Target, ribonuclease HII from Mycoplasmoides: MKKTNSYYHYDRQNLKINEYVLGLDEVGRGCWAGNLIVCGVLVNGNYFNEKIKDSKLLSFCEREEIVNDINKNKITYFIKSLNPNEVDKYGPKLGSQILMTEIINEYGHLASKILIDYENLPNSKYKYQALIKGDCTSYAIAMASILAKQYRDKEMIILDKKYPNYGFKNHKGYGTKQHTNALKKYGPIMNVHRFSYKPIKLIKLFEE

Starting binder, a nanobody (VHH): EVQLVESGGGLVQAGGSLRLSCVASGITISTAALAWYRQPPGNERDWVATIFYDDTDYADSVKGRFTVSRDNAKNTLYLQMNSLEPEDTATYYCWDEFINIWGQGTLVTVSS

Backbone model:
């Protein structure tokens, strides 16, 4: 059967079937709450799933099916994360760079090609290619994006149950009108909100 | 590779204690939602305990006897089981809710 996934074909150009691509993506940099997640996927040509595409085009259930398929096929991946306090310490950009660099420096020797969603990694030990909108182009980056997005969406569901008046399951931690209104009414949550982010910092200073 | 590996199971007399470990690789355990489940012989898996951030929660049948915790430096989840009863006999599994991955399990047998 002919493989028809354009993401798969993009990654496999000039690679033997047994050669690995390491693809990285980050989720949560712009959120006011929750963890910052970086995922790396190490995959060769023997794993094919035609449903893998831009994670933003997949429902929660479709992403869950892909995550389960990845796990069933024992595909190698890595998830590194920063909690809100760690995001406050490093900042979201440097935090993302640190986590991506850690994955590449530790595991990059296993890959013939390293692809990341557009970011600059000056401390990388291994050659990498930064793709503009890599999660819409690369199979390995799209897989990493799906895993990271599913991880964060499940975190937001749990936070929504614990803190039902903030709207976490809807806005996923982003700075929506719903989130702003909840912050004004109920205040920020210690260890959940990122107190270094301007909207959160201004509310906290007013309370003191 | 993402893996969860349980250990620490064994045979113990009623009233005794065990500590189970779940070593994670390929994921950061400190930011995960992690749970212990158990499967008694011939039965379905039952929820035992959950840890998420600093929050812990327990099944009524184990409250006051079991404590879930983690060591972020060792990337390890623990279940301290005290005052064990024969009905605690089961294979114990750790589970990462966010990526839906299970360990292989560790058998705990509590004898009368």
């Amino acid at each position: 059967m002919k493989k028809t996934n354009s993401y798969y074909h993009y990654d496999r150009q000039n690679l033997k079937i047994n050669e690995y691509v390491l693809g990285l993506d980050e989720v949560g940099r712009g959120c006011w709450a929750g963890n910052l997640i970086v995922c790396g996927v190490l995959v060769n040509g023997n794993y094919f799933n035609e449903k893998i595409k831009d994670s933003k085009l997949l429902s929660f259930c479709e992403r869950e099916e892909i995550v389960n398929d990845i796990n069933k096929n024992k595909i190698t991946y890595f998830i590194k994360s920063l909690n809100p306090n760690e995001v406050d310490k490093y900042g979201p950009k440097l935090g993302s760079q640190i986590l991506m660099t850690e994955i590449i420096n530790e595991y990059g020797h296993l890959a013939s090609k390293i692809l990341i969603d557009y970011e600059n990694l000056p401390n990388s030990k291994y050659k990498y290619q930064a793709l503009i909108k890599g999660d819409c182009t690369s199979y390995a980056i799209a897989m990493a994006s799906i895993l990271a997005k599913q991880y964060r969406d499940k975190e937001m569901i749990i936070l929504d149950k614990k803190y039902p008046n903030y709207g976490f399951k809807n806005h996923k931690g982003y700075g929506t009108k719903q989130h702003t209104n909840a912050l004004k009414k109920y205040g920020p949550i210690m260890n959940v909100h990122r107190f270094s982010y301007k909207p959160i910092k201004l509310i906290k200073l007013f309370e003191e | 590779e993402v893996q969860l590996v349980e250990s620490g199971g064994g045979l113990v007399q009623a009233g005794g204690s065990l500590r189970l470990s779940c070593v994670a690789s390929g994921i950061t355990i400190s930011t995960a939602a992690l749970a212990w489940y158990r499967q008694p012989p011939g039965n379905e898996r039952d929820w035992v305990a959950t840890i998420f951030y600093d929050d812990t929660d327990y099944a009524d049948s184990v409250k006051g006897r079991f404590t879930v915790s983690r060591d972020n430096a060792k990337n390890t989840l623990y279940l301290q089981m005290n005052s064990l009863e024969p009905e605690d006999t089961a294979t114990y599994y750790c589970w990462d809710e966010f990526i839906n991955i299970w360990g292989q399990g560790t058998l705990v047998t509590v004898s009368s």

Residues are numbered sequentially along each chain, not by an antibody scheme. At the start, the binder's CDR1 runs along a target strand containing Y77, F78 and I79. CDR3 lies between that strand and a target helix bearing Y151 and K154, and CDR2 meets E155, I158 and L159 farther along the helix.

All structures and binding changes here are computed predictions, not measurements. Each mutant is made from, and compared with, the best design so far, called the template.

## Mutant 1

How does predicted affinity change with G26A?

Result: Predicted affinity rises. In CDR1, glycine offers only a backbone hydrogen bond to target I79. Alanine keeps it and adds a methyl group against target F78, a plausible source of the gain, although binder E1 and I99 each lose a contact. G26A enters the template.

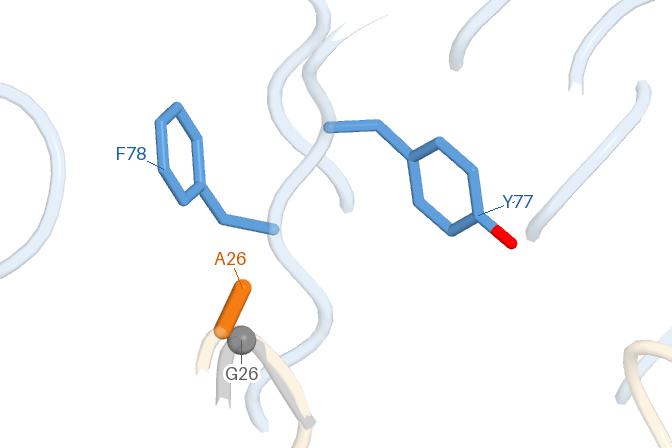
G26A beside target Y77 and F78, with the old side chain gray, the new one orange and target residues blue. Throughout, dashed lines are the polar contacts of just the one model drawn; the description keeps to bonds found in a majority of the models.

## Mutant 2

Is F98M/I99F a gain-of-affinity change?

Result: Yes, predicted affinity improves. In CDR3, M98 preserves the phenylalanine's contacts with target Y151, K154, E155 and I158. I99 rested on target Y77 and made a backbone hydrogen bond to N71. F99 gives up that bond but reaches target V67, Y77, I79, L147, Q150 and Y151, a largely hydrophobic pocket suited to its ring. Binder D96 also gains a hydrogen bond to target Y151, while T31 and A32 lose theirs. Filling the pocket probably helps, but neither mutation is tested alone. Both are kept.

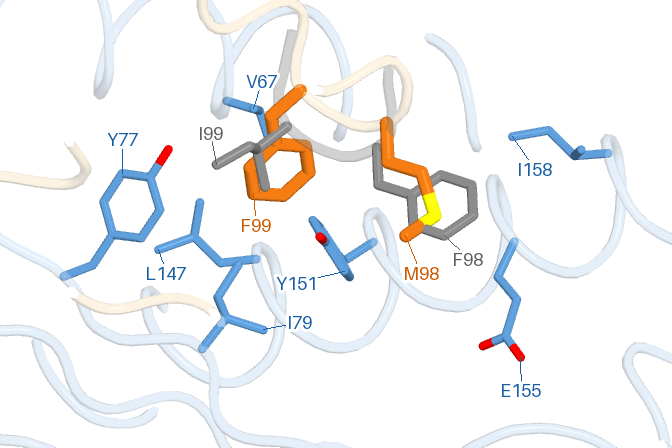
F98M/I99F with target V67, Y77, I79, L147, Y151, E155 and I158.

## Mutant 3

If F99Y were made, would binding to the target suffer?

Result: Yes, predicted binding would suffer greatly. Tyrosine keeps most pocket contacts and hydrogen-bonds to the backbone of target L147, but it loses target Q150, and binder D96 loses its bond to target Y151. The pocket seems to accommodate an extra polar group poorly, even one that finds a partner. F99 stays.

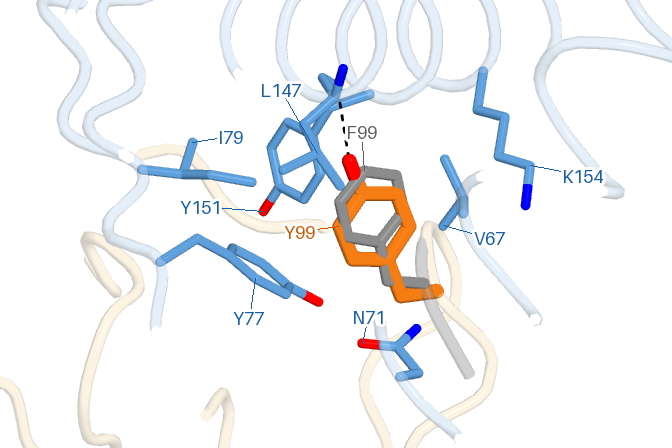
F99Y among target V67, Y77, I79, L147 and Y151.

## Mutant 4

What does A33L/M98V do to predicted affinity?

Result: Predicted affinity falls sharply. In CDR1, L33 presses on target I158, which alanine only grazed, while the shorter V98 no longer reaches it. Binder F52 loses target E155 and I158, and binder Y53 switches its hydrogen bond from target E155 to N35. The pair may unseat CDR2 from the helix. Neither mutation is kept.

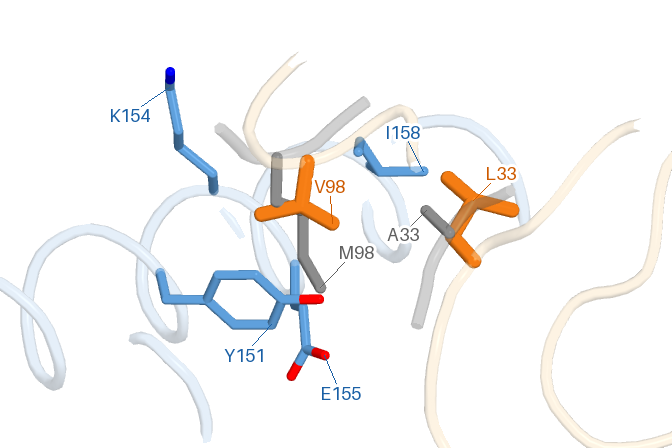
A33L/M98V with target Y151, K154, E155 and I158.

## Mutant 5

Does A26S/I27L bring a gain in affinity?

Result: Yes, modelled affinity improves. S26 retains alanine's contacts with target F78 and I79. L27 settles against target I79 and Y151, which isoleucine only brushed. New hydrogen bonds join the backbone of binder S25 to target K80 and Y107, and that of binder E1 to target I75. Leucine's different branching may seat CDR1 more snugly, though serine could contribute too. Both join the template.

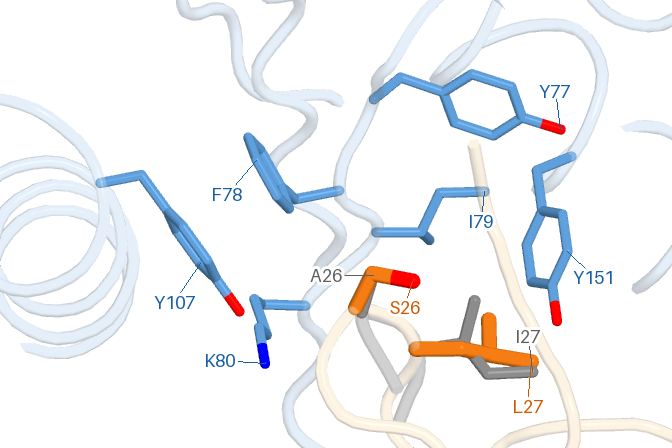
A26S/I27L with target Y77, F78, I79, K80, Y107 and Y151.

## Mutant 6

Would T31L/F99Y weaken binding?

Result: Yes, predicted binding would be much weaker. In the template, T31 of CDR1 touches the polar target residues N35, S81 and N83, and F99 fills its pocket. The mutant has no reliable docking arrangement, so its contacts are unknown. F99Y is already unfavorable alone, leaving the effect of T31L unclear. The template stands.

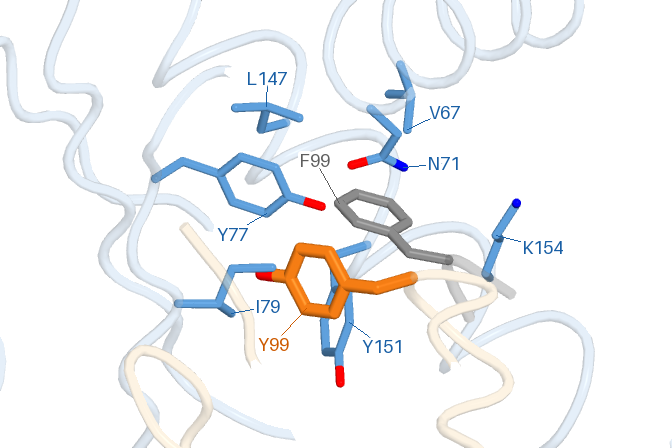
F99Y overlaid on the template's pose, near target Y77, I79, L147 and Y151.

## Mutant 7

How does predicted affinity respond to D96Y?

Result: It drops steeply. D96 in CDR3 lies against target Y151 and hydrogen-bonds to it. With tyrosine there, the binder cannot be placed with confidence. A bulky ring probably cannot substitute for this compact hydrogen-bond acceptor. D96 stays.

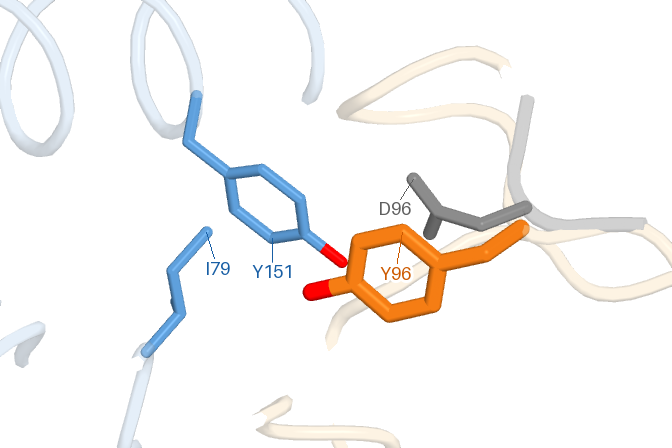
D96Y overlaid on the template's pose, with target I79 and Y151.

## Mutant 8

Is D55G/F99N a gain-of-affinity change?

Result: No, it greatly reduces predicted affinity and leaves the binding position uncertain. Glycine removes the acidic CDR2 side chain that met target K162, and asparagine replaces the pocket-filling ring with a small polar amide. Either could be costly, and both are discarded.

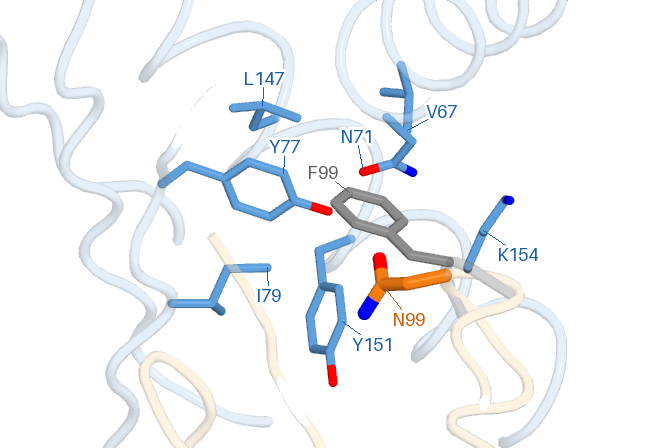
F99N overlaid on the template's pose, near target V67, Y77, I79 and L147.

## Mutant 9

If Y53K/F99H were made, would binding suffer?

Result: Yes, predicted binding would suffer badly. Y53 in CDR2 spans target P84, E155, L159, N191 and V192 and hydrogen-bonds to E155. The mutant docks differently: K53 has no stable partner, and H99 merely skims target Y10 and Q13, outside the original site. Making both aromatic anchors more polar probably undermines the original fit. Neither mutation is kept.

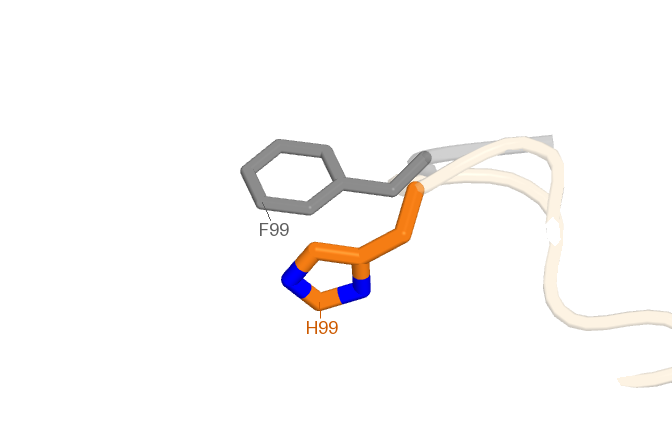
F99H, with the template overlaid on the new pose and no target residue close enough to draw.

## Mutant 10

What change in predicted affinity follows F52I/Y53F?

Result: Predicted affinity falls a long way. F52 in CDR2 covers target E155, I158 and L159, whereas I52 reaches only I158. F53, lacking the hydroxyl, loses the bond to target E155 and touches only L159. Hydrophobic character alone appears insufficient here. The template is unchanged.

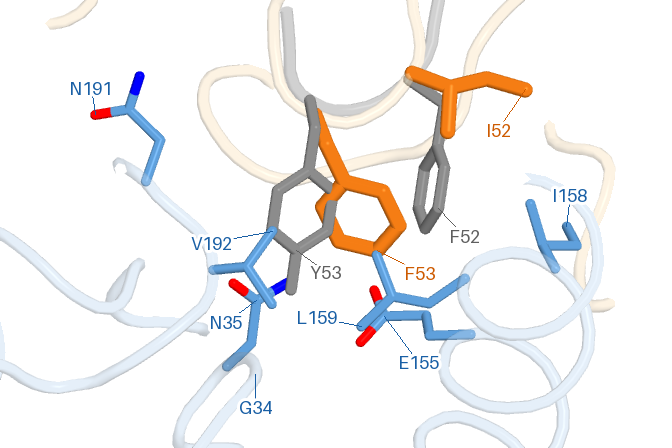
F52I/Y53F with target N35, E155, I158, L159, N191 and V192.

## Mutant 11

Does L27S/F52L raise affinity?

Result: No, predicted affinity is far lower. S27 gives up leucine's packing on target I79 and Y151, and binder S25 loses both backbone hydrogen bonds. Of phenylalanine's three target partners, L52 keeps only L159. Binder A32 and A33 pick up helix contacts, apparently too little to compensate for two smaller side chains. Both mutations are dropped.

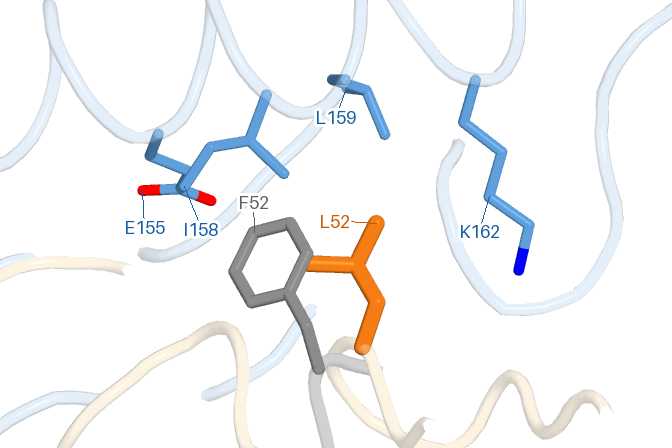
F52L with target E155, I158, L159 and K162.

## Mutant 12

Would binding suffer with L27I/Y53N?

Result: Yes, computed binding would weaken greatly. Isoleucine again makes only glancing contact with target I79 and Y151, and the S25 bonds disappear, supporting the idea that L27 helps seat this stretch of the binder. N53 gives up tyrosine's broad footprint and just brushes target N35. The template stands.

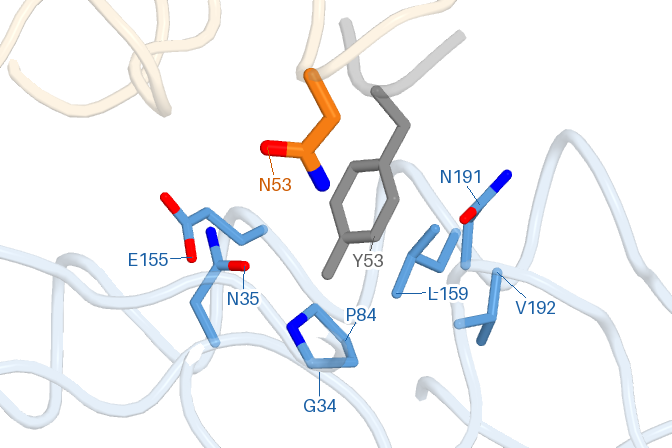
Y53N with target N35, P84, E155, L159, N191 and V192.

## Mutant 13

How does T28S/Y53E affect predicted affinity?

Result: It falls sharply, and no dependable bound arrangement emerges. T28 in CDR1 hydrogen-bonds to the backbone of target I79 and S81 and rests against K80 and S81; serine lacks its methyl group. E53 removes the ring and would bring a negative charge near target E155. Their effects cannot be separated, and neither is kept.

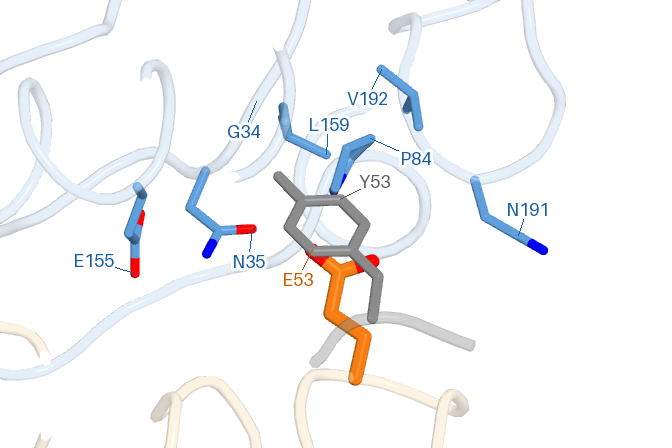
Y53E with target N35, P84, E155, L159, N191 and V192.

## Mutant 14

Is F52P/Y53S a gain-of-affinity change?

Result: No, predicted affinity is greatly reduced, with no trustworthy placement on the target. Both CDR2 rings that covered the helix around target E155 and L159 give way to small residues, which probably cannot span that surface. F52 and Y53 stay.

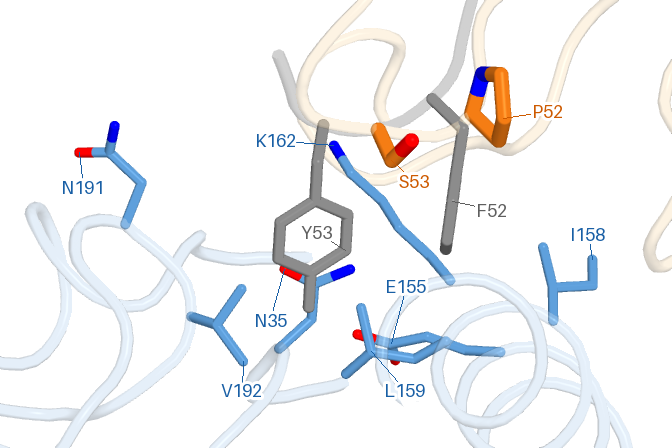
F52P/Y53S overlaid on the template's pose, near target E155, I158, L159 and N191.

## Mutant 15

If S26G/D96P were made, would binding suffer?

Result: Yes, predicted binding would suffer severely, and the docking becomes uncertain. Glycine removes the side chain that touched target F78. Proline removes the carboxylate bonded to target Y151 and constrains the CDR3 backbone. Since the starting binder docks with G26, D96P is the likelier cause, though it is not tested alone. Neither is kept.

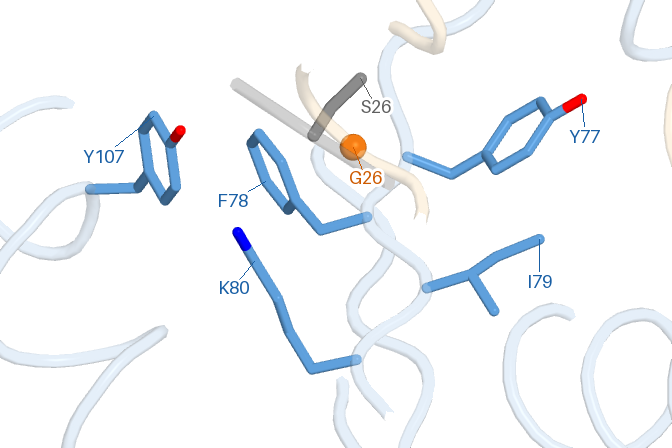
S26G overlaid on the template's pose, with target Y77, F78, I79, K80 and Y107.

## What this target wants

The best design is mutant 5, which carries G26S/I27L/F98M/I99F relative to the start. It has a confidently modelled interface and is predicted to bind far better than the starting nanobody.

Final sequence: EVQLVESGGGLVQAGGSLRLSCVASSLTISTAALAWYRQPPGNERDWVATIFYDDTDYADSVKGRFTVSRDNAKNTLYLQMNSLEPEDTATYYCWDEMFNIWGQGTLVTVSS

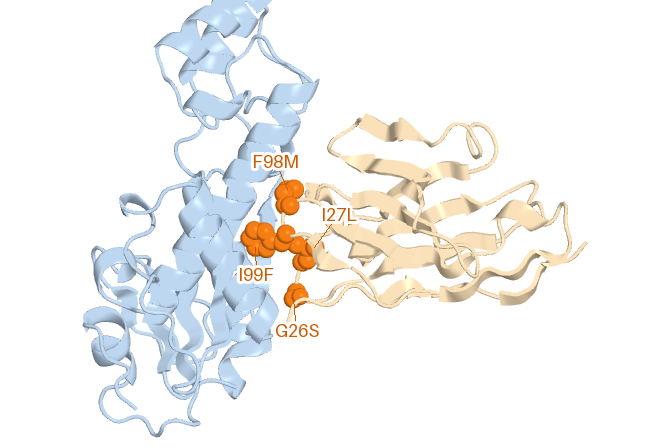
The final complex, with the target pale blue, the binder pale orange and side chains that differ from the start as orange spheres.

Along the target strand, the predictions favor backbone hydrogen bonds from binder positions 26 and 28, a small side chain at 26 against target F78, and leucine at 27 against target I79 and Y151. In CDR3 they favor phenylalanine at 99 in the hydrophobic pocket, a long nonpolar side chain such as methionine at 98 reaching target I158, and aspartate at 96 bonded to target Y151. In CDR2 they favor F52 across the helix and Y53, with its hydroxyl, at target E155.

The predictions argue most directly against a hydroxyl on the ring at 99 and a bulky ring at 96. They also discourage other polar residues at 99, shrinking 27 or 98, and replacing either CDR2 aromatic, although that evidence comes entirely from paired mutations.